Substitutions in a minibinder against an RsbU N-terminal domain-containing protein

The binder covers a largely helical surface on which leucines and aromatic side chains lie among charged residues. This surface belongs to a phosphoserine phosphatase RsbU N-terminal domain-containing protein from an Acidobacteriota bacterium, and the binder is a 76-residue protein of three helices. All structures and binding outcomes here are computed, not measured.

Target sequence: MFGRHRRSMMRTTVMNSPTVGVYHAALLDYLLSDDESGLAHAYDLGRTGLDSGCGLLQILHVHEKALGIILDSTPVDNEIRRRVDASVKFLTEALSPFAMASNGYRDLLKTR

Starting binder sequence: SDEIEELIEEIPRLIRRIIRVRRRLYRAAQAGDDIDDEDIEEFAELLRRLIEVVQRVQENFPEEFDELMAFLEEAQ

Predicted complex (target, then binder):
């Protein structure tokens, strides 16, 4: 019987699913710090937080809104360039696990 | 069906195009050029299309969506 017991490792894995707030905060921290460690966080969010479609769509929607905010709130062209480039870099890092999975699943569908 | 295969095929293509747009933004920054508004618009359109594709798979092909998500978990 699968009771109410949850293994500590299972809890940790499930609790790492991204939410709107977690992705948004991580993106903002990266944009403000320019620290490469923020990209490792993006990858971790992508790797552990995409275990459901809601998490993936939430990440994409949050990023779409963040792009709008960057464009509306940044008055200097040079800073816009830097922030947009950094934001796309962050997104592609977060999407890397999904990109790999999508390639593999596409290949699987072709063999069926 | 052909639709699900086309939608799934489109996902990696969209992500590759996003990466290409980012490379153009990066090269422009290295050259000291201003960001081309068309590159930003292309990124926004690619992101919107990716959202639409994922949403259509989830809504119209829920079993295949669950398989894709499970495949993502196994790939980690």
């Amino acid at each position: 019987m699968f009771g109410r017991h949850r293994r500590s490792m299972m809890r940790t894995t499930v609790m790492n699913s991204p939410t709107v707030g977690v992705y948004h905060a991580a993106l903002l921290d990266y944009l403000l710090s320019d620290d490469e460690s923020g990209l490792a966080h993006a990858y971790d969010l992508g790797r552990t937080g995409l275990d459901s479609g809601c998490g993936l769509l939430q990440i994409l929607h949050v990023h779409e809104k963040a792009l709008g905010i960057i464009l509306d709130s940044t008055p200097v062209d040079n800073e816009i360039r830097r922030r947009v480039d950094a934001s796309v870099k962050f997104l592609t890092e977060a999407l890397s696990p999904f990109a790999m999975a999508s390639n593999g699943y596409r290949d699987l569908l072709k063999t069926r | 069906s052909d639709e699900i295969e086309e939608l799934i095929e489109e996902i990696p293509r969209l992500i590759r195009r996003i990466i290409r747009v980012r490379r153009r933004l990066y090269r422009a920054a290295q050259a000291g050029d201003d960001i081309d508004d068309e590159d930003i618009e292309e990124f926004a359109e690619l992101l919107r299309r990716l959202i639409e594709v994922v949403q259509r798979v989830q809504e119209n092909f829920p079993e295949e969506f669950d398989e894709l998500m499970a495949f993502l978990e196994e790939a980690q």

Each trial modifies the working design, the best so far, and is compared with it. Residues belong to the binder unless assigned to the target.

Trial 1 combines I8E, Y26F, I35L and E64Q, and the consequence is greatly weakened predicted binding. No reliable pose emerges, so the new contacts are unknown. I8 in helix 1 normally lies against target Y105, R106 and L109. A carboxylate may suit that partly nonpolar site poorly, but the other substitutions could also contribute.

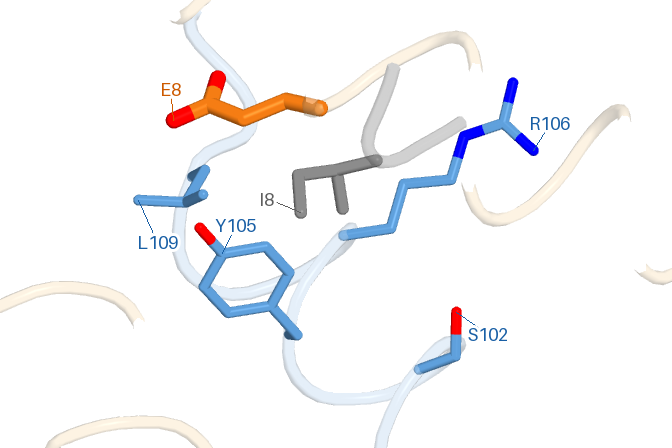
I8E near target Y105, R106 and L109, with the old side chain gray, the new one orange and target residues blue. Dashes in these pictures mark polar contacts in a single prediction; a bond that most other predictions lack is treated as absent in the text.

Trial 2 introduces A29Q, I51W, L68M and L72W, and predicted affinity worsens. In helix 2, W51 hydrogen-bonds to the backbone of target L57 but gives up the isoleucine's contacts with target H61 and E64. In helix 3, M68 loses target A101, while W72 exchanges target P97 for R47 and M100. The added bulk may fit poorly, though no single cause is isolated.

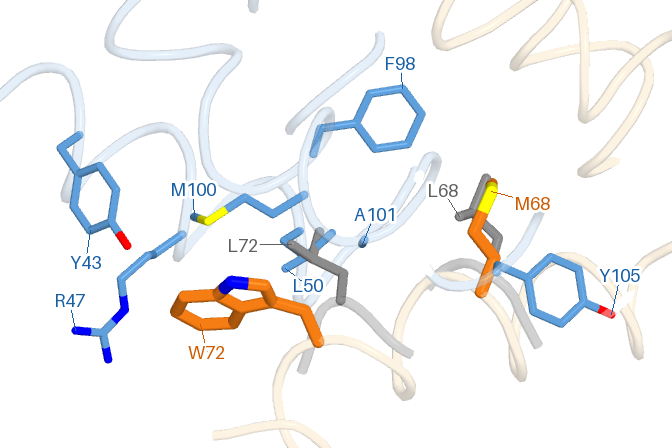
L72W and L68M among target R47, L50, F98, M100, A101 and Y105.

Under I51V in trial 3, predicted affinity goes down sharply. Isoleucine spans target L60, H61 and E64, whereas valine, one methylene shorter, touches only L60. The site appears to depend on the reach of the longer side chain.

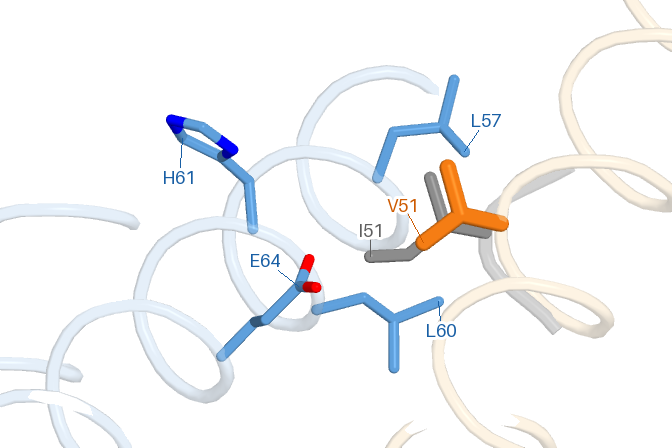
I51V beside target L60, H61 and E64.

In trial 4, the set E5R, I35V, E67Q and M69V is predicted to be highly unfavorable for binding. The complex cannot be modelled with confidence. E67 normally hydrogen-bonds to target Y105 and forms a salt bridge with target R112, a pairing that neutral glutamine cannot reproduce. Valine may also be too short to replace M69 against target F98.

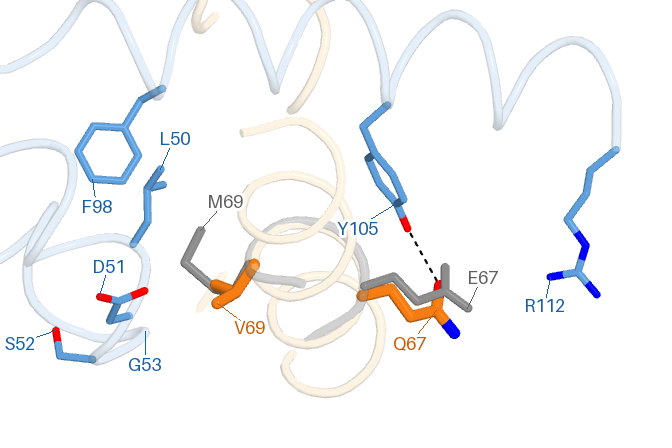
M69V and E67Q near target F98, Y105 and R112.

Trial 5 makes M69L, with the consequence of strengthened predicted binding. Methionine rests on target F98, while leucine here meets target L50. A branched, less flexible side chain may fit this nonpolar patch more snugly. M69L enters the working design.

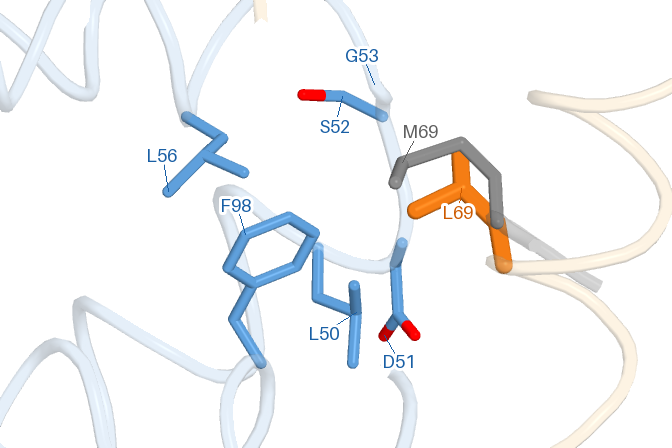
M69L near target L50 and F98.

Trial 6 introduces P12Q, A28Y, D34E and Q58Y, and predicted affinity worsens greatly. Of the original residues, only P12 makes a firm contact, with target R106. The variant has no dependable pose, so contacts cannot explain the loss.

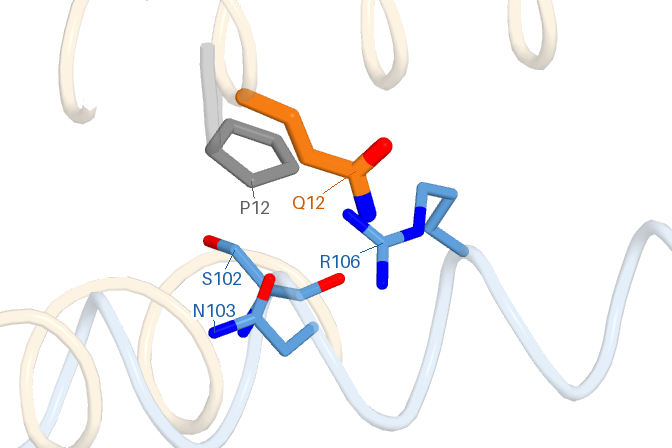
P12Q near target S102, N103 and R106, with the variant laid onto the earlier design's pose.

Under E5L, P12V, Y26S and L72Y in trial 7, predicted affinity goes up. L5 reaches target L109 and K110, where glutamate made no stable contact. V12 adds target S102 and N103 to R106 and, unlike proline, supplies a backbone NH to its helix. Y72 hydrogen-bonds to target Y43 and lies against R47, L50, P97 and M100. S26 gives up the tyrosine's contact with target D85, and nearby R22 trades its salt bridge to D85 for hydrogen bonds with target T92 and the K89 backbone. The gain belongs to the group, and all four substitutions are kept.

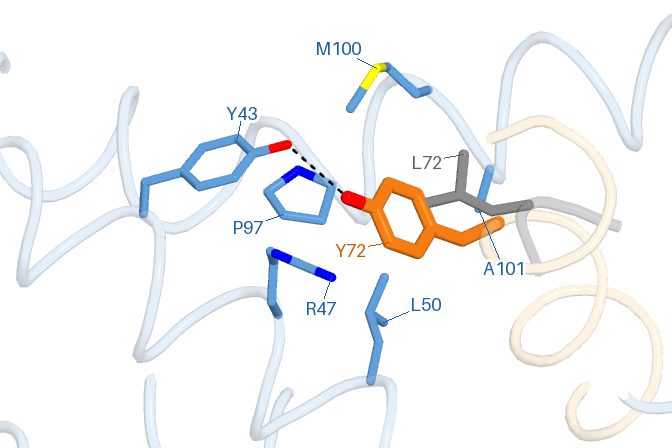
L72Y among target Y43, R47, L50, P97 and M100.

In trial 8, the set I8V, I18M, L68T and A70G is unfavorable for predicted binding. V8 retains the isoleucine's partners, and M18 reaches target L95. The smaller, more polar T68 loses target F98 and S102, while glycine at position 70, away from the target, may loosen helix 3. Either could account for the decline.

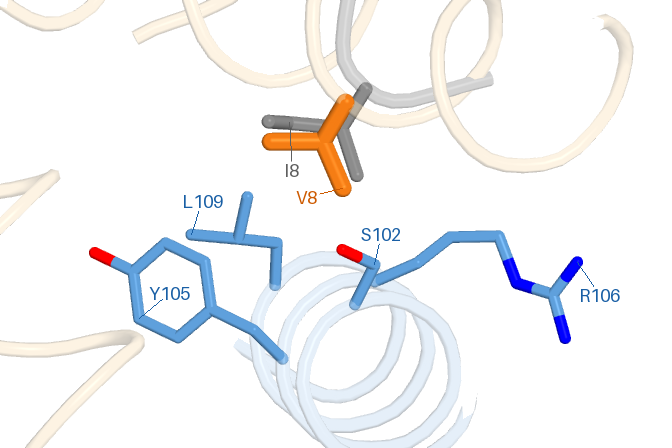
I8V beside target Y105, R106 and L109.

Trial 9 combines E9D, R22L, R48M and E63A, and the consequence is much weaker predicted binding. The pose shifts. L22 touches target V88 and L91 but cannot supply the arginine's hydrogen bonds or its salt bridge with target E93. The shorter D9 pairs with target R106 instead of K110. Positions 48 and 63 have little or no target contact, which makes the lost polar network around R22 a plausible cause.

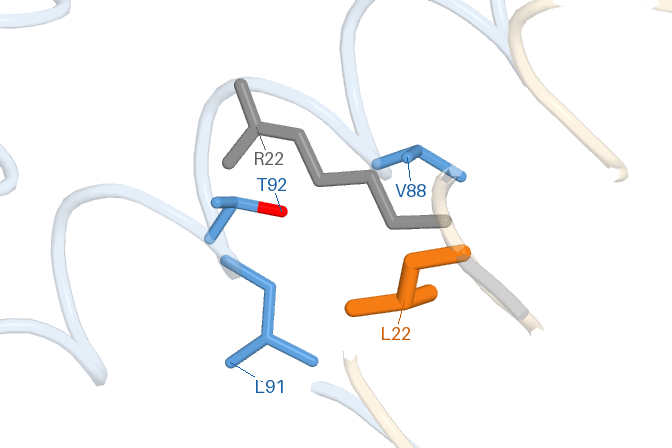
R22L near target V88, L91 and T92, with the old binder laid onto the new pose.

Trial 10 introduces I15A, and predicted affinity worsens greatly. Isoleucine in helix 1 covers target F98 and A99, but alanine reaches only A99. The binder moves and R22 loses its hydrogen bonds, suggesting that nonpolar bulk against target F98 helps seat the helix.

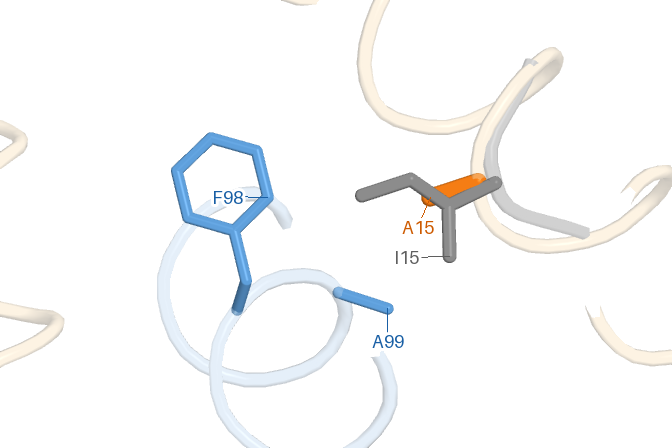
I15A beside target F98 and A99.

Under I15S, I40F, F43M and I51N in trial 11, predicted affinity goes down sharply. S15 loses target F98, and N51 loses target H61 and E64, echoing the single substitutions at these positions. In helix 2, M43 keeps target V88 but loses L67 and L91. F40 adds target L67 and I70, apparently too little to compensate.

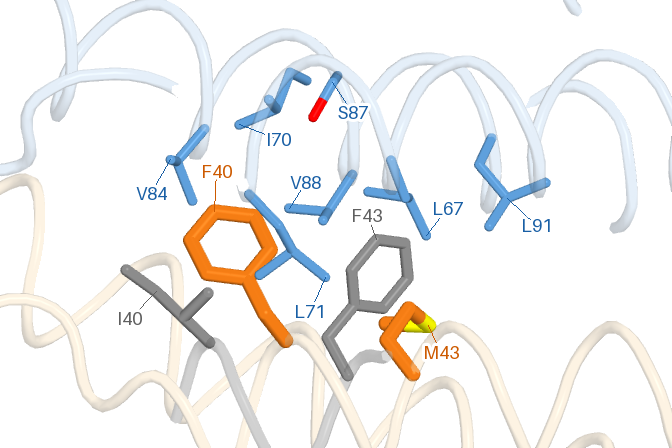
F43M and I40F among target L67, I70, L71, V84, V88 and L91.

In trial 12, the set I8V, V12I, L25I and L68F is roughly neutral for predicted binding. V8 and I12 keep their predecessors' partners, and I25 loses target D85. F68 stays on target F98, A101 and Y105 while exchanging S102 for L50, so this site seems to accept an aromatic ring. The working design is unchanged.

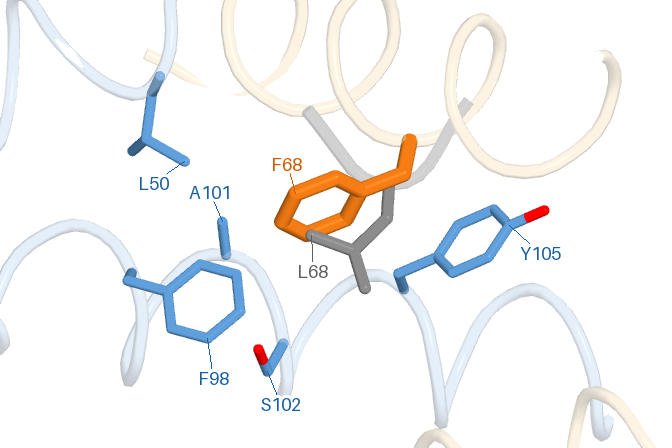
L68F among target L50, F98, A101 and Y105.

Trial 13 combines L5I, V12L, L69M and Y72F, with the consequence that predicted binding is about preserved. I5 keeps target L109 and K110, L12 exchanges target R106 for A99, and M69 touches target G53 and F98. F72 loses the hydrogen bond to target Y43 but retains the ring's packing, so the hydroxyl may be dispensable. Reversing M69L carries no evident net cost here, perhaps because the other changes offset it. None is kept.

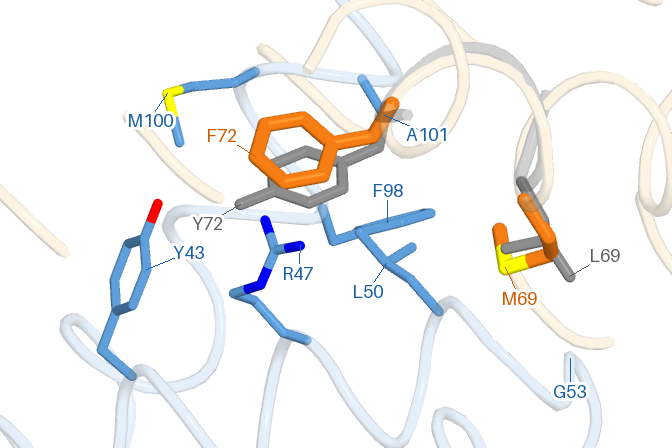
Y72F and L69M near target Y43, R47, L50, G53, F98 and M100.

Trial 14 introduces I18M alone, and predicted affinity is essentially maintained. Isoleucine only grazes target V88 and T92, whereas methionine reaches target L95. R22 meanwhile loses its links to target E93 and the K89 backbone, so gains and losses may cancel. The working design retains I18.

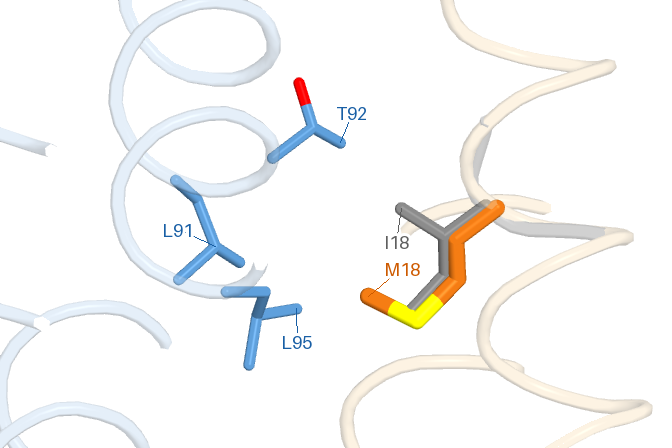
I18M near target L91, T92 and L95.

Under I19L, S26M, Q55E and L68K in trial 15, predicted affinity goes down sharply. No credible pose is obtained. L68K would put a charge where leucine nestles among target F98, A101, S102 and Y105. The cost of burying it is a likely explanation, although its effect is not isolated.

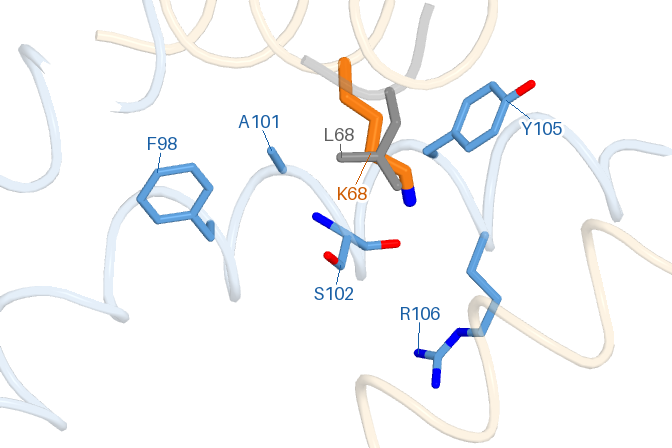
L68K near target F98, A101, S102 and Y105.

In trial 16, the set L47F, E67V, L68I and E73Q is predicted to be highly unfavorable for binding. F47 adds target L60, and Q73 replaces a like-charge approach to target D51 with a hydrogen bond. However, V67 forfeits the hydrogen bond to target Y105 and the salt bridge with R112, I68 loses target F98 and S102, and the pose shifts. As with threonine, branching close to the backbone may limit reach at position 68.

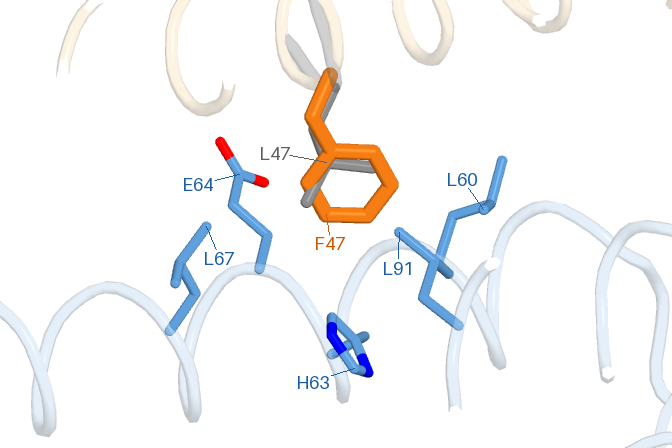
L47F among target L60, H63, E64 and L91.

Trial 17 combines I19Y, Q55E, Q58R and A75L, and the consequence is strengthened predicted binding. Where isoleucine only brushes target T92, Y19 lies against it and hydrogen-bonds to its backbone. E55 keeps target L57 and adds a hydrogen bond to H61, while R58 makes firmer contact with L57. L75 reaches target M100, with which alanine had no stable contact. Longer side chains and new polar bonds plausibly extend the interface, and all four are carried forward.

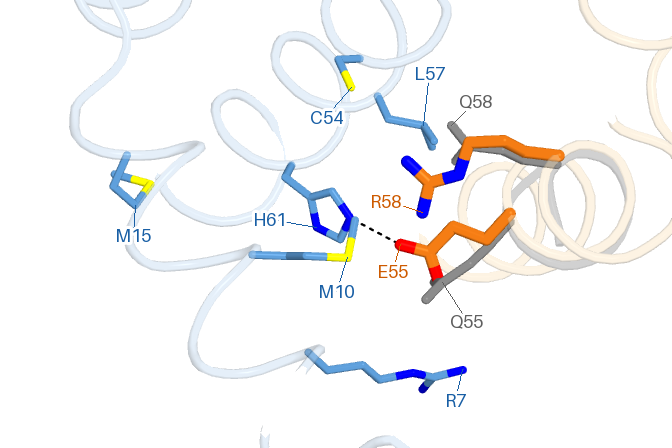
Q58R and Q55E near target C54, L57 and H61.

Trial 18 introduces I51D, and predicted affinity worsens. Aspartate touches target L57 but loses L60, H61 and E64, and a negative charge probably suits the neighborhood of target E64 poorly. Every replacement at position 51 loses target H61 and E64, although the contacts do not explain why this decline is milder than that with valine. I51 stays.

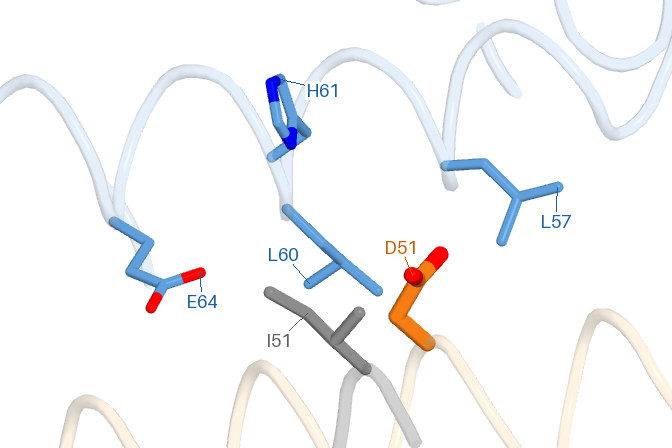
I51D near target L57, L60, H61 and E64.

The best design is that of trial 17, which carries E5L, P12V, I19Y, Y26S, Q55E, Q58R, M69L, L72Y and A75L. Its predicted binding is far better than that of the starting binder, and its interface is modelled with confidence.

Final binder sequence: SDEILELIEEIVRLIRRIYRVRRRLSRAAQAGDDIDDEDIEEFAELLRRLIEVVERVRENFPEEFDELLAFYEELQ

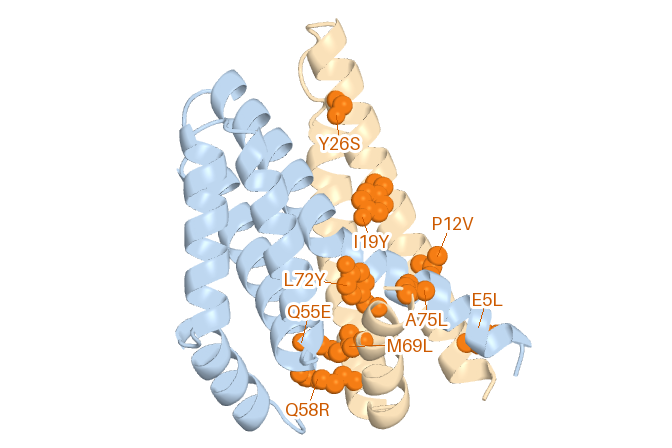
The final complex, with the target pale blue, the binder pale orange and side chains that differ from the start shown as orange spheres.

For this target, the predictions favor nonpolar side chains long enough to cover its hydrophobic patches. Single substitutions give the clearest support for I15 against target F98 and A99, I51 across target L60, H61 and E64, and L69 beside target L50 and F98. Grouped substitutions suggest leucine or phenylalanine at position 68 against target F98 and Y105, an aromatic ring at 72 near target R47 and M100, F43 against target L67, V88 and L91, and aliphatic residues at 5, 8 and 12 along target S102 to K110.

Around this core, the favored design has Y19 and R22 hydrogen-bonding near target T92, E55 bonding to target H61, and E67 engaging target Y105 and R112, although none was varied alone. The predictions argue against shortening the side chain at 15 or 51, placing charge at 51 and probably at 8 or 68, and removing the polar groups of R22 or E67.